Designing an antibody Fv against a Butyrivibrio iron chaperone

The target was an iron chaperone from an unclassified Butyrivibrio, possibly just one domain of it: MLNIERCPRNAYREGKCMTITDFINLQSDPKIKEILNDVYKTIREAIPDAEECISWNMPTFRKGKNIIHFAPAKKHLGIYPGPDAIEAFAGRLTDFNTSKGAIQFPYNKEIPYELIAEIAKWSYEQNAVE

The starting binder was an antibody Fv, with heavy and light variable domains: VH: EVQLVESGGGLVKPGGSLKLSCTASGFTFSDHGMSWVRQTPEKRLEWVAFISSSGSDTYYPDTVKGRFTISRDNAENTLYLQMSSLKSEDTAIYYCARDHFDLMDYWGLGTTLTVSS VL: DIQMTQSPSSLSASLGGRVTITCKASQDIENYLAWYQHKPGKGPRLLIHYTSMLAPGIPSRFSGSGSGRDYSFSISNLEPEDVATYYCLQGYEDWSFGAGTKLELK

Computed backbone of the complex, before any changes:
């Protein structure tokens, strides 16, 4: 149904919401764009049953509730898996800047995609609602 | 430059009706959901209505459900709030706000509704 | 519905100083909290979303923190233009606002 333009609290275009790919394509810096595409693929493969959206101005994976966000900052990739995930992974995050809800991965260092995948999968298993 | 301009406020007796308008410019209006939020005389902010970008979905809190109707005309870049069965507690400054990814990121200047005998 | 308890209701501080405002939610809101600045005759202005993220164009002297039910907002190096009423907003379920904090300068 091309006329069903439902995306709660989001803009609609031609019967669909803005996608994570649309968000990434708005980035002007090719290095940041490449990193965001790699993060997107990594999380999508880790939690393939999650729905994709933009929420709170961030690429978002959701299953009943928000599972994980990611977003570019000026000098780092932000990963926002929620405070329980950051607490659970604290021992593997000692080399990175963290807060109760956020992890910073500097662009000038290698991005640990496998760790991001593990965090995403953990958050999905703890928080997904059918 | 994003601009939202509300109009149509005024003095109304209890039980009366009034329709507010909000004209949008500086962005693609049809790409965004919109909300109405009011500020009471006690300076409290209360969300009162939301409409999706196409107009197909609307949401209201229980306090106004059945009395207020949010609508939009995307061809005219205009948001509306039709209010009926007005009560004294509906007295407020009414703002329209642009929704951008579950955030109200730009608000208008407001228009005042006074409901008084 | 989610109740937001904002404190203090008003405060007074000196230019160049620092203030902190708090909001406590009636349940866990999972960092879905925003802060708004409201000046008379103008619409509210989004300052911070998702607890700590600055909105575009907002200077870094504004900051936010918190998790669960407990959230804080701070302004450092206070300037005259910071005289306003500040509101928190939870966006976890059916938007609801704190009662506001009126900031005045000495």
């Amino acid at each position: 149904m091309l006329n069903i333009e439902r995306c709660p609290r989001n803009a609609y275009r031609e019967g669909k919401c803005m996608t994570i790919t649309d968000f990434i394509n708005l980035q002007s810096d090719p290095k940041i764009k490449e990193i965001l595409n790699d993060v997107y693929k990594t999380i999508r493969e880790a939690i393939p049953d999650a729905e994709e959206c933009i929420s709170w101005n961030m690429p978002t994976f959701r299953k009943g509730k928000n599972i994980i966000h990611f977003a570019p900052a000026k000098k780092h990739l932000g990963i926002y898996p929620g405070p329980d995930a950051i607490e659970a992974f604290a021992g593997r995050l000692t080399d990175f800047n963290t807060s109760k809800g956020a992890i910073q991965f500097p662009y000038n260092k290698e991005i640990p995609y496998e760790l991001i995948a593990e965090i995403a999968k953990w958050s999905y298993e703890q928080n997904a609602v059918e | 430059e994003v601009q939202l301009v509300e109009s149509g406020g005024g003095l109304v007796k209890p039980g009366g009706s009034l329709k507010l308008s909000c004209t949008a410019s500086g962005f693609t209006f049809s790409d965004h959901g919109m909300s109405w939020v009011r500020q009471t005389p006690e300076k409290r902010l209360e969300w009162v209505a939301f409409i999706s970008s196409s107009g197909s979905d609307t949401y209201y809190p229980d306090t106004v459900k059945g009395r207020f109707t949010i609508s939009r005309d995307n061809a005219e870049n205009t948001l509306y709030l039709q209010m009926s069965s007005l009560k004294s507690e509906d007295t407020a400054i009414y703002y329209c706000a642009r929704d951008h990814f579950d955030l109200m990121d730009y608000w208008g200047l407001g228009t005042t509704l006074t409901v008084s005998s | 519905d989610i109740q937001m308890t904002q404190s203090p209701s008003s405060l007074s501080a000196s230019l160049g100083g620092r203030v902190t405002i708090t909001c406590k939610a009636s349940q866990d809101i999972e960092n879905y909290l925003a802060w708004y600045q409201h000046k008379p005759g103008k619409g509210p202005r989004l300052l911070i979303h998702y607890t700590s993220m600055l909105a575009p164009g907002i200077p870094s002297r504004f900051s936010g923190s918190g998790s669960g039910r407990d959230y804080s907002f701070s302004i450092s190096n206070l300037e005259p233009e910071d005289v306003a009423t500040y509101y928190c907003l939870q966006g976890y379920e059916d938007w609801s606002f704190g009662a506001g904090t009126k900031l005045e300068l000495k």

Every structure and binding outcome here came from computation, and none was measured. Residues are numbered sequentially along each chain, without an antibody numbering scheme. Binder residues are marked heavy or light.

At the start, the Fv sat over target Trp56, a loop residue contacted by heavy Phe101 and Leu103 and by light Tyr32, Ala34, His49 and Tyr50. Heavy Asp102 reached target Ser55 and Arg62, while other heavy-chain residues met the stretch from target Arg9 to Arg13. Each trial was built on the best design so far, the working design, and compared with it.

Trial 1. In terms of binding the target, heavy Asp102 to Gly was predicted to make the binder inferior to the working design. This CDR-H3 aspartate had formed a hydrogen bond to target Ser55 and a salt bridge with target Arg62. Glycine has no side chain to do either, and the variant found no reliable placement on the target.

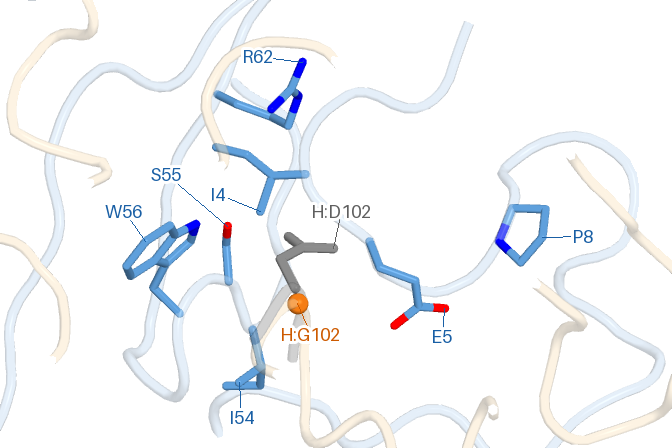
Heavy Asp102 to Gly near target Ser55, Trp56 and Arg62, with the old side chain in gray, the new one in orange and target residues in blue. Each close-up shows one of several predicted models, with close polar atoms joined by dashes; only those that persist from model to model count as bonds in the text.

Trial 2. Heavy Tyr59 to Leu, together with light Gly91 to Tyr, appeared to compromise predicted binding severely. Heavy Tyr59, in CDR-H2, had made no lasting contact, while light Gly91, in CDR-L3, had just grazed target Trp56. No dependable binding arrangement emerged. A bulky ring in place of glycine may have crowded the tryptophan, but neither replacement was tested alone.

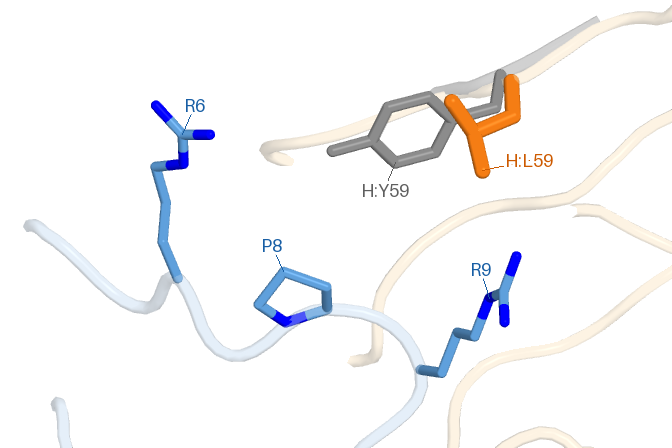
Heavy Tyr59 to Leu, laid onto the earlier design's pose, near target Arg6, Pro8 and Arg9.

Trial 3. For light Tyr50 to Phe, the computed call was better. In CDR-L2, phenylalanine packed against target Trp56, Met58 and Tyr80, just as tyrosine had. Dropping the hydroxyl perhaps suited this largely nonpolar patch. The Fv also shifted, and heavy Asp31 lost its packing and salt bridge with target Arg13, so the contacts alone did not explain the gain. This variant became the working design.

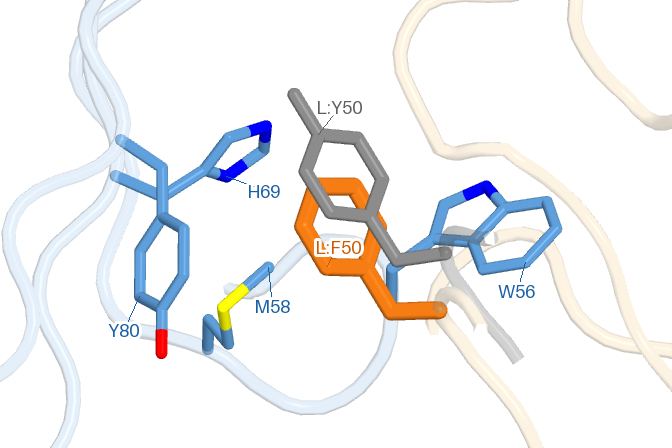
Light Tyr50 to Phe beside target Trp56, Met58, His69 and Tyr80.

Trial 4. With heavy Asp102 to Gly in place, this time on the new working design, predicted binding fell sharply. The aspartate had been pairing with target Arg6 as well as Arg62, and still hydrogen-bonded to Ser55. Glycine merely brushed target Trp56. As the Fv moved, light Glu30 traded packing on target Pro83 for a salt bridge with Lys65, which evidently did not make up for the missing carboxylate.

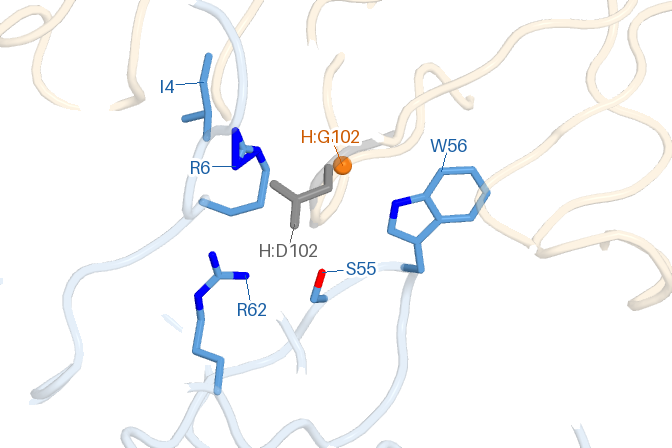
Heavy Asp102 to Gly with target Arg6, Ser55, Trp56 and Arg62.

Trial 5. The replacement here was light Gly91 to Glu, and the modelled outcome for binding was a steep decline. Glycine had lain at the edge of target Trp56, and with glutamate the complex could not be placed with confidence. Since tyrosine here had also been part of a large loss, the likeliest reading was that this position had little room for a side chain.

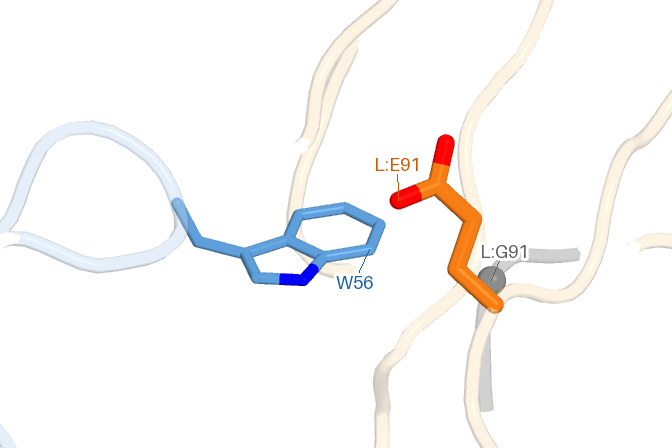
Light Gly91 to Glu next to target Trp56.

Trial 6. As a partner for the target, the binder with heavy Asp102 to Leu was predicted to be far inferior to the working design. Leucine is close to aspartate in size, but cannot hydrogen-bond to target Ser55 or pair with Arg6 and Arg62. No convincing pose was found. Taken with the glycine results, this suggested that the position needed its charge and polarity, beyond simply filling space.

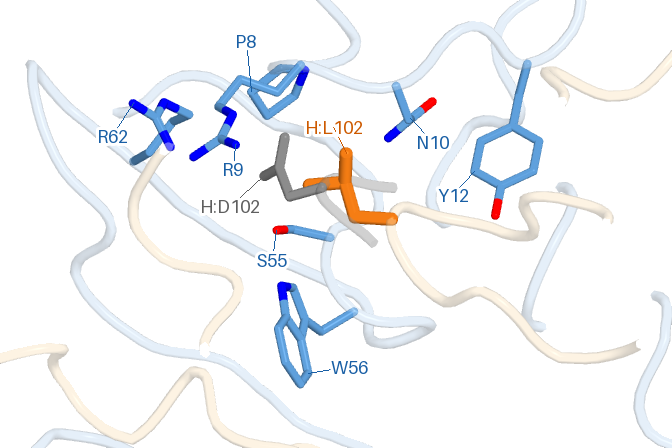
Heavy Asp102 to Leu, with target Ser55, Trp56 and Arg62 among the residues drawn.

Trial 7. Light Tyr32 to Trp appeared, in the model, to damage binding badly. This CDR-L1 tyrosine had packed against target Trp56 and His69 while hydrogen-bonding to Asn66 and His69. Tryptophan is aromatic too, but it is larger and carries its hydrogen-bond donor elsewhere. It probably fitted the site poorly, and the variant had no well-defined pose.

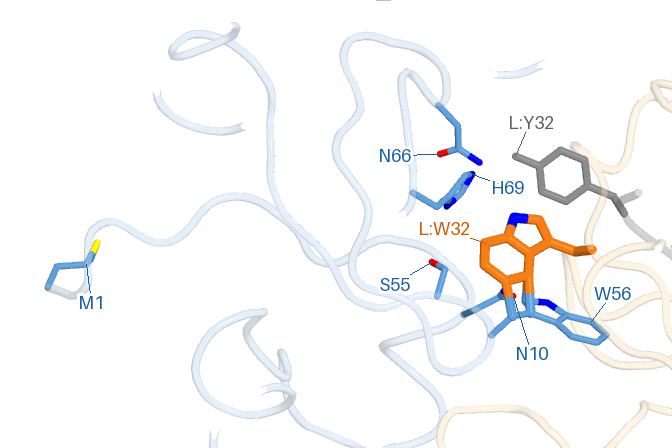
Light Tyr32 to Trp near target Trp56, Asn66 and His69.

Trial 8. For light Tyr32 to Arg, the predicted verdict was much worse. Arginine could in principle donate hydrogen bonds toward target Asn66 and His69, but it is charged and flexible, and lacks the aromatic ring that had rested on Trp56. The Fv again had no trustworthy placement, suggesting that long polar reach was not enough.

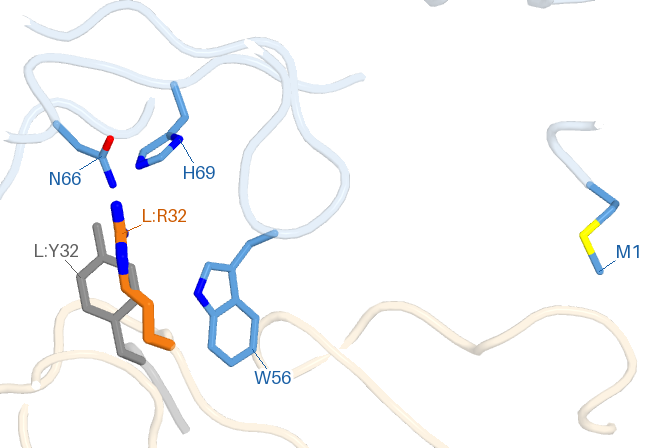
Light Tyr32 to Arg near target Trp56, Asn66 and His69.

Trial 9. With light Tyr32 to His in place, computed binding dropped a long way. Histidine kept the packing on target Trp56 and the hydrogen bonds to Asn66 and His69, but no longer packed on His69. The Fv shifted, bringing light Phe50 against target His69 and light Glu30 into a salt bridge with Lys65. So much survived that the contacts hardly explained the size of the loss. Perhaps the shorter side chain reached its partners only at a cost to the overall fit.

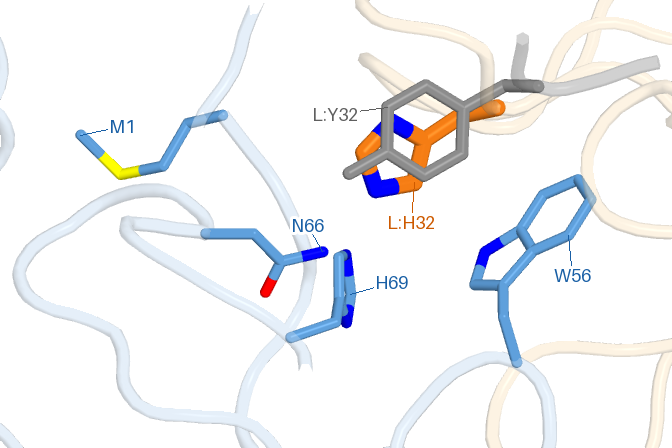
Light Tyr32 to His near target Trp56, Asn66 and His69.

Trial 10. Heavy Phe50 to Arg and heavy Leu103 to Met were introduced together, and the predicted outcome was essentially no change. In CDR-H2, arginine packed on target Ile4 as phenylalanine had, and in CDR-H3, methionine took over leucine's contact with target Trp56. With a shift in pose, the backbone of heavy Gly33 hydrogen-bonded to target Glu5, and heavy Asp102 packed on Asn3. Both positions may have been tolerant, or opposing effects may have cancelled. The pair was not carried forward.

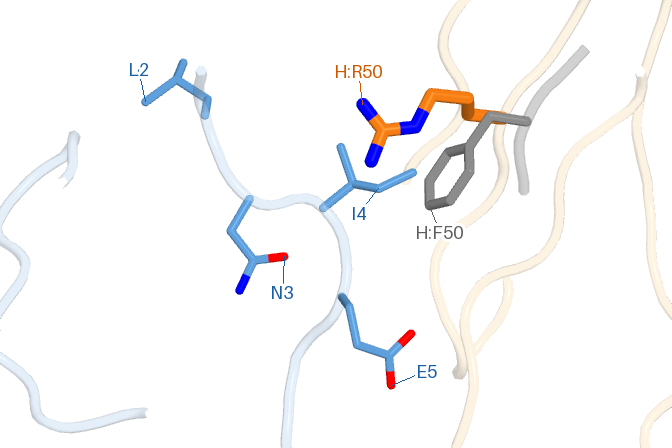
Heavy Phe50 to Arg beside target Leu2, Asn3, Ile4 and Glu5.

Trial 11. For binding to the target, heavy Tyr59 to Arg was predicted to make the binder superior to the working design. Tyrosine had by now been packing on target Asn3, whereas arginine held no persistent contact. The Fv repositioned, and light His49, a framework residue, gained a hydrogen bond to target Asn57. Any benefit therefore seemed indirect, and the arginine's own contacts did not account for it. The replacement joined the working design.

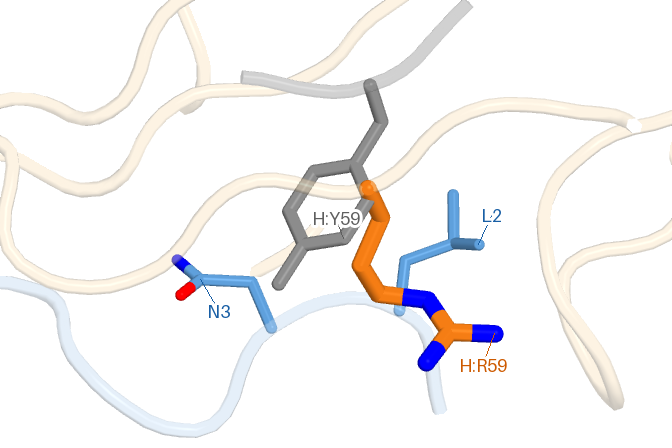
Heavy Tyr59 to Arg near target Leu2 and Asn3.

Trial 12. Light Thr51 to Ala, combined with light Asp94 to Val, appeared to boost modelled binding. Neither original residue had a stable contact, and light Ala51, in CDR-L2, made none either. Light Val94, in CDR-L3, packed on target Met1, and as the pose adjusted, so did heavy Trp47, Phe50 and Arg59. Exchanging a carboxylate for a nonpolar group plausibly helped form a pocket for the methionine, although the credit could not be assigned to either replacement alone. Both were kept.

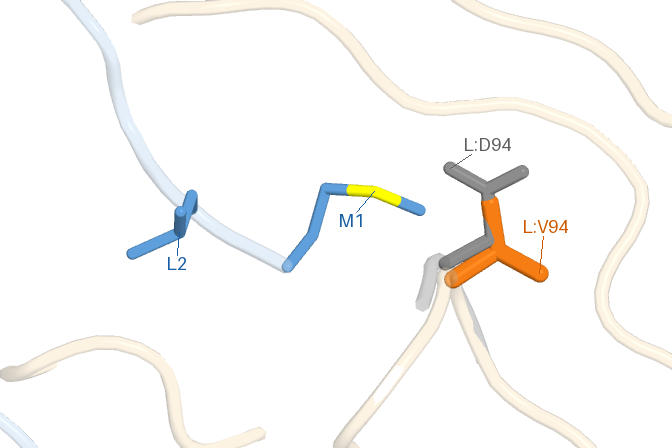
Light Asp94 to Val beside target Met1 and Leu2.

Trial 13. For heavy His100 to Asn with heavy Asp102 to Gly, the computed call was far worse. Heavy His100, in CDR-H3, had no regular partner on the target. Heavy Asp102, however, had been packing on target Met1 and Leu2, hydrogen-bonding to Ser55 and the backbone of Asn3, and pairing with Arg62. The variant gave no credible pose. Earlier trials made the missing aspartate the likely cause, though the asparagine may have contributed.

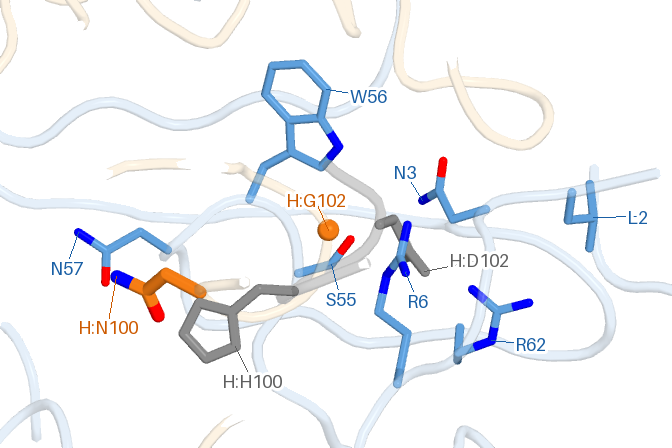
Heavy His100 to Asn and heavy Asp102 to Gly, with target Leu2, Asn3, Ser55, Trp56 and Arg62.

Trial 14. With heavy His100 to Ser in place, predicted binding fell. Neither histidine nor serine touched the target consistently, yet the Fv moved, and heavy Trp47, Phe50 and Arg59 all lost their packing on target Met1. The histidine may have supported the shape of CDR-H3, and through it the position of the whole binder.

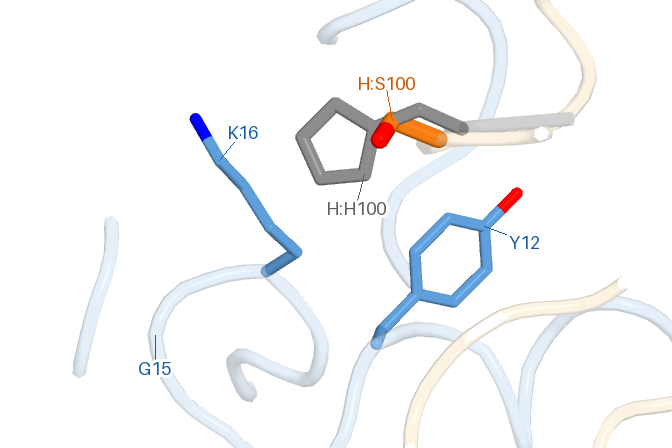
Heavy His100 to Ser, shown with target Tyr12, Gly15 and Lys16.

Trial 15. The binder received heavy Gly33 to Gln and light Tyr32 to Asp, and the predicted result was a large decline, with no reliable pose. Heavy Gly33, in CDR-H1, had only skimmed target Asn3. The light-chain aspartate lacked the ring and reach with which tyrosine had engaged target Trp56, Asn66 and His69. That fitted the other losses at light position 32, but the glutamine's share remained unknown.

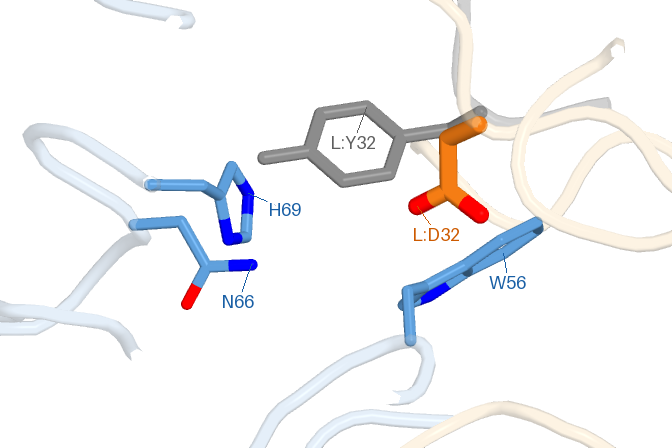
Light Tyr32 to Asp, laid onto the earlier design's pose, near target Trp56, Asn66 and His69.

Trial 16. In terms of target binding, light Leu33 to Val with light Phe50 to Pro was predicted to leave the binder far inferior to the working design. Light Leu33, in CDR-L1, had made only glancing contact with target Trp56, while light Phe50 had covered Trp56, Met58, His69 and Tyr80. The complex could no longer be confidently modelled. Proline probably removed that broad packing and may have distorted CDR-L2, though its effect was not separated from the valine's.

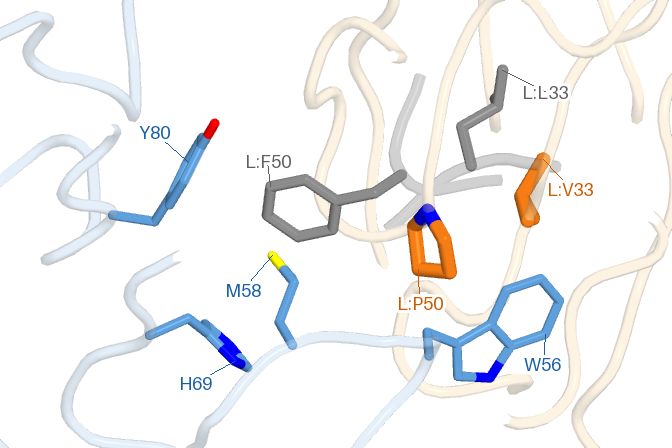
Light Leu33 to Val and light Phe50 to Pro, with target Trp56, Met58, His69 and Tyr80.

The best design overall came from trial 12, and carried heavy Tyr59 to Arg, light Tyr50 to Phe, light Thr51 to Ala and light Asp94 to Val. Its interface was modelled with confidence, and its predicted binding was far better than that of the starting binder.

Its sequence was: VH: EVQLVESGGGLVKPGGSLKLSCTASGFTFSDHGMSWVRQTPEKRLEWVAFISSSGSDTRYPDTVKGRFTISRDNAENTLYLQMSSLKSEDTAIYYCARDHFDLMDYWGLGTTLTVSS VL: DIQMTQSPSSLSASLGGRVTITCKASQDIENYLAWYQHKPGKGPRLLIHFASMLAPGIPSRFSGSGSGRDYSFSISNLEPEDVATYYCLQGYEVWSFGAGTKLELK

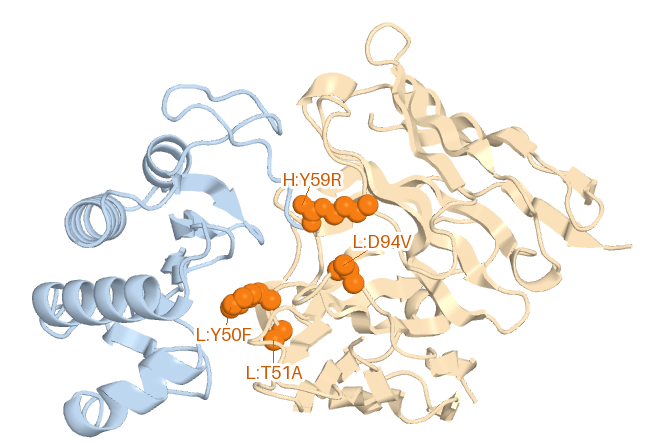
The whole final complex, with the target in pale blue, the binder in pale orange and side chains that differ from the start as orange spheres.

So what did this target want? The predictions favored a close, largely aromatic enclosure of target Trp56. That meant phenylalanine at light 50, spreading onto target Met58, His69 and Tyr80, and tyrosine at light 32, combining ring packing with hydrogen bonds to target Asn66 and His69. They also favored aspartate at heavy 102, facing target Ser55 and Arg62. Beside it, heavy Phe101 packed on target Met18 and Ile54 and hydrogen-bonded backbone to backbone with Trp56, though it was never varied.

At the target's N-terminus, the favored design gathered light Val94 and Trp95 and heavy Trp47, Phe50 and Arg59 around Met1, suggesting a preference for nonpolar surface there. Heavy Ser52, Ser53, Ser54 and Ser56, also untested, offered hydrogen bonds to target Glu5.

The predictions argued against removing the carboxylate at heavy 102, substituting even another aromatic for light Tyr32, adding bulk at light Gly91 and, less certainly, putting proline at light 50. They also favored keeping heavy His100, which seemed to matter without any steady contact of its own.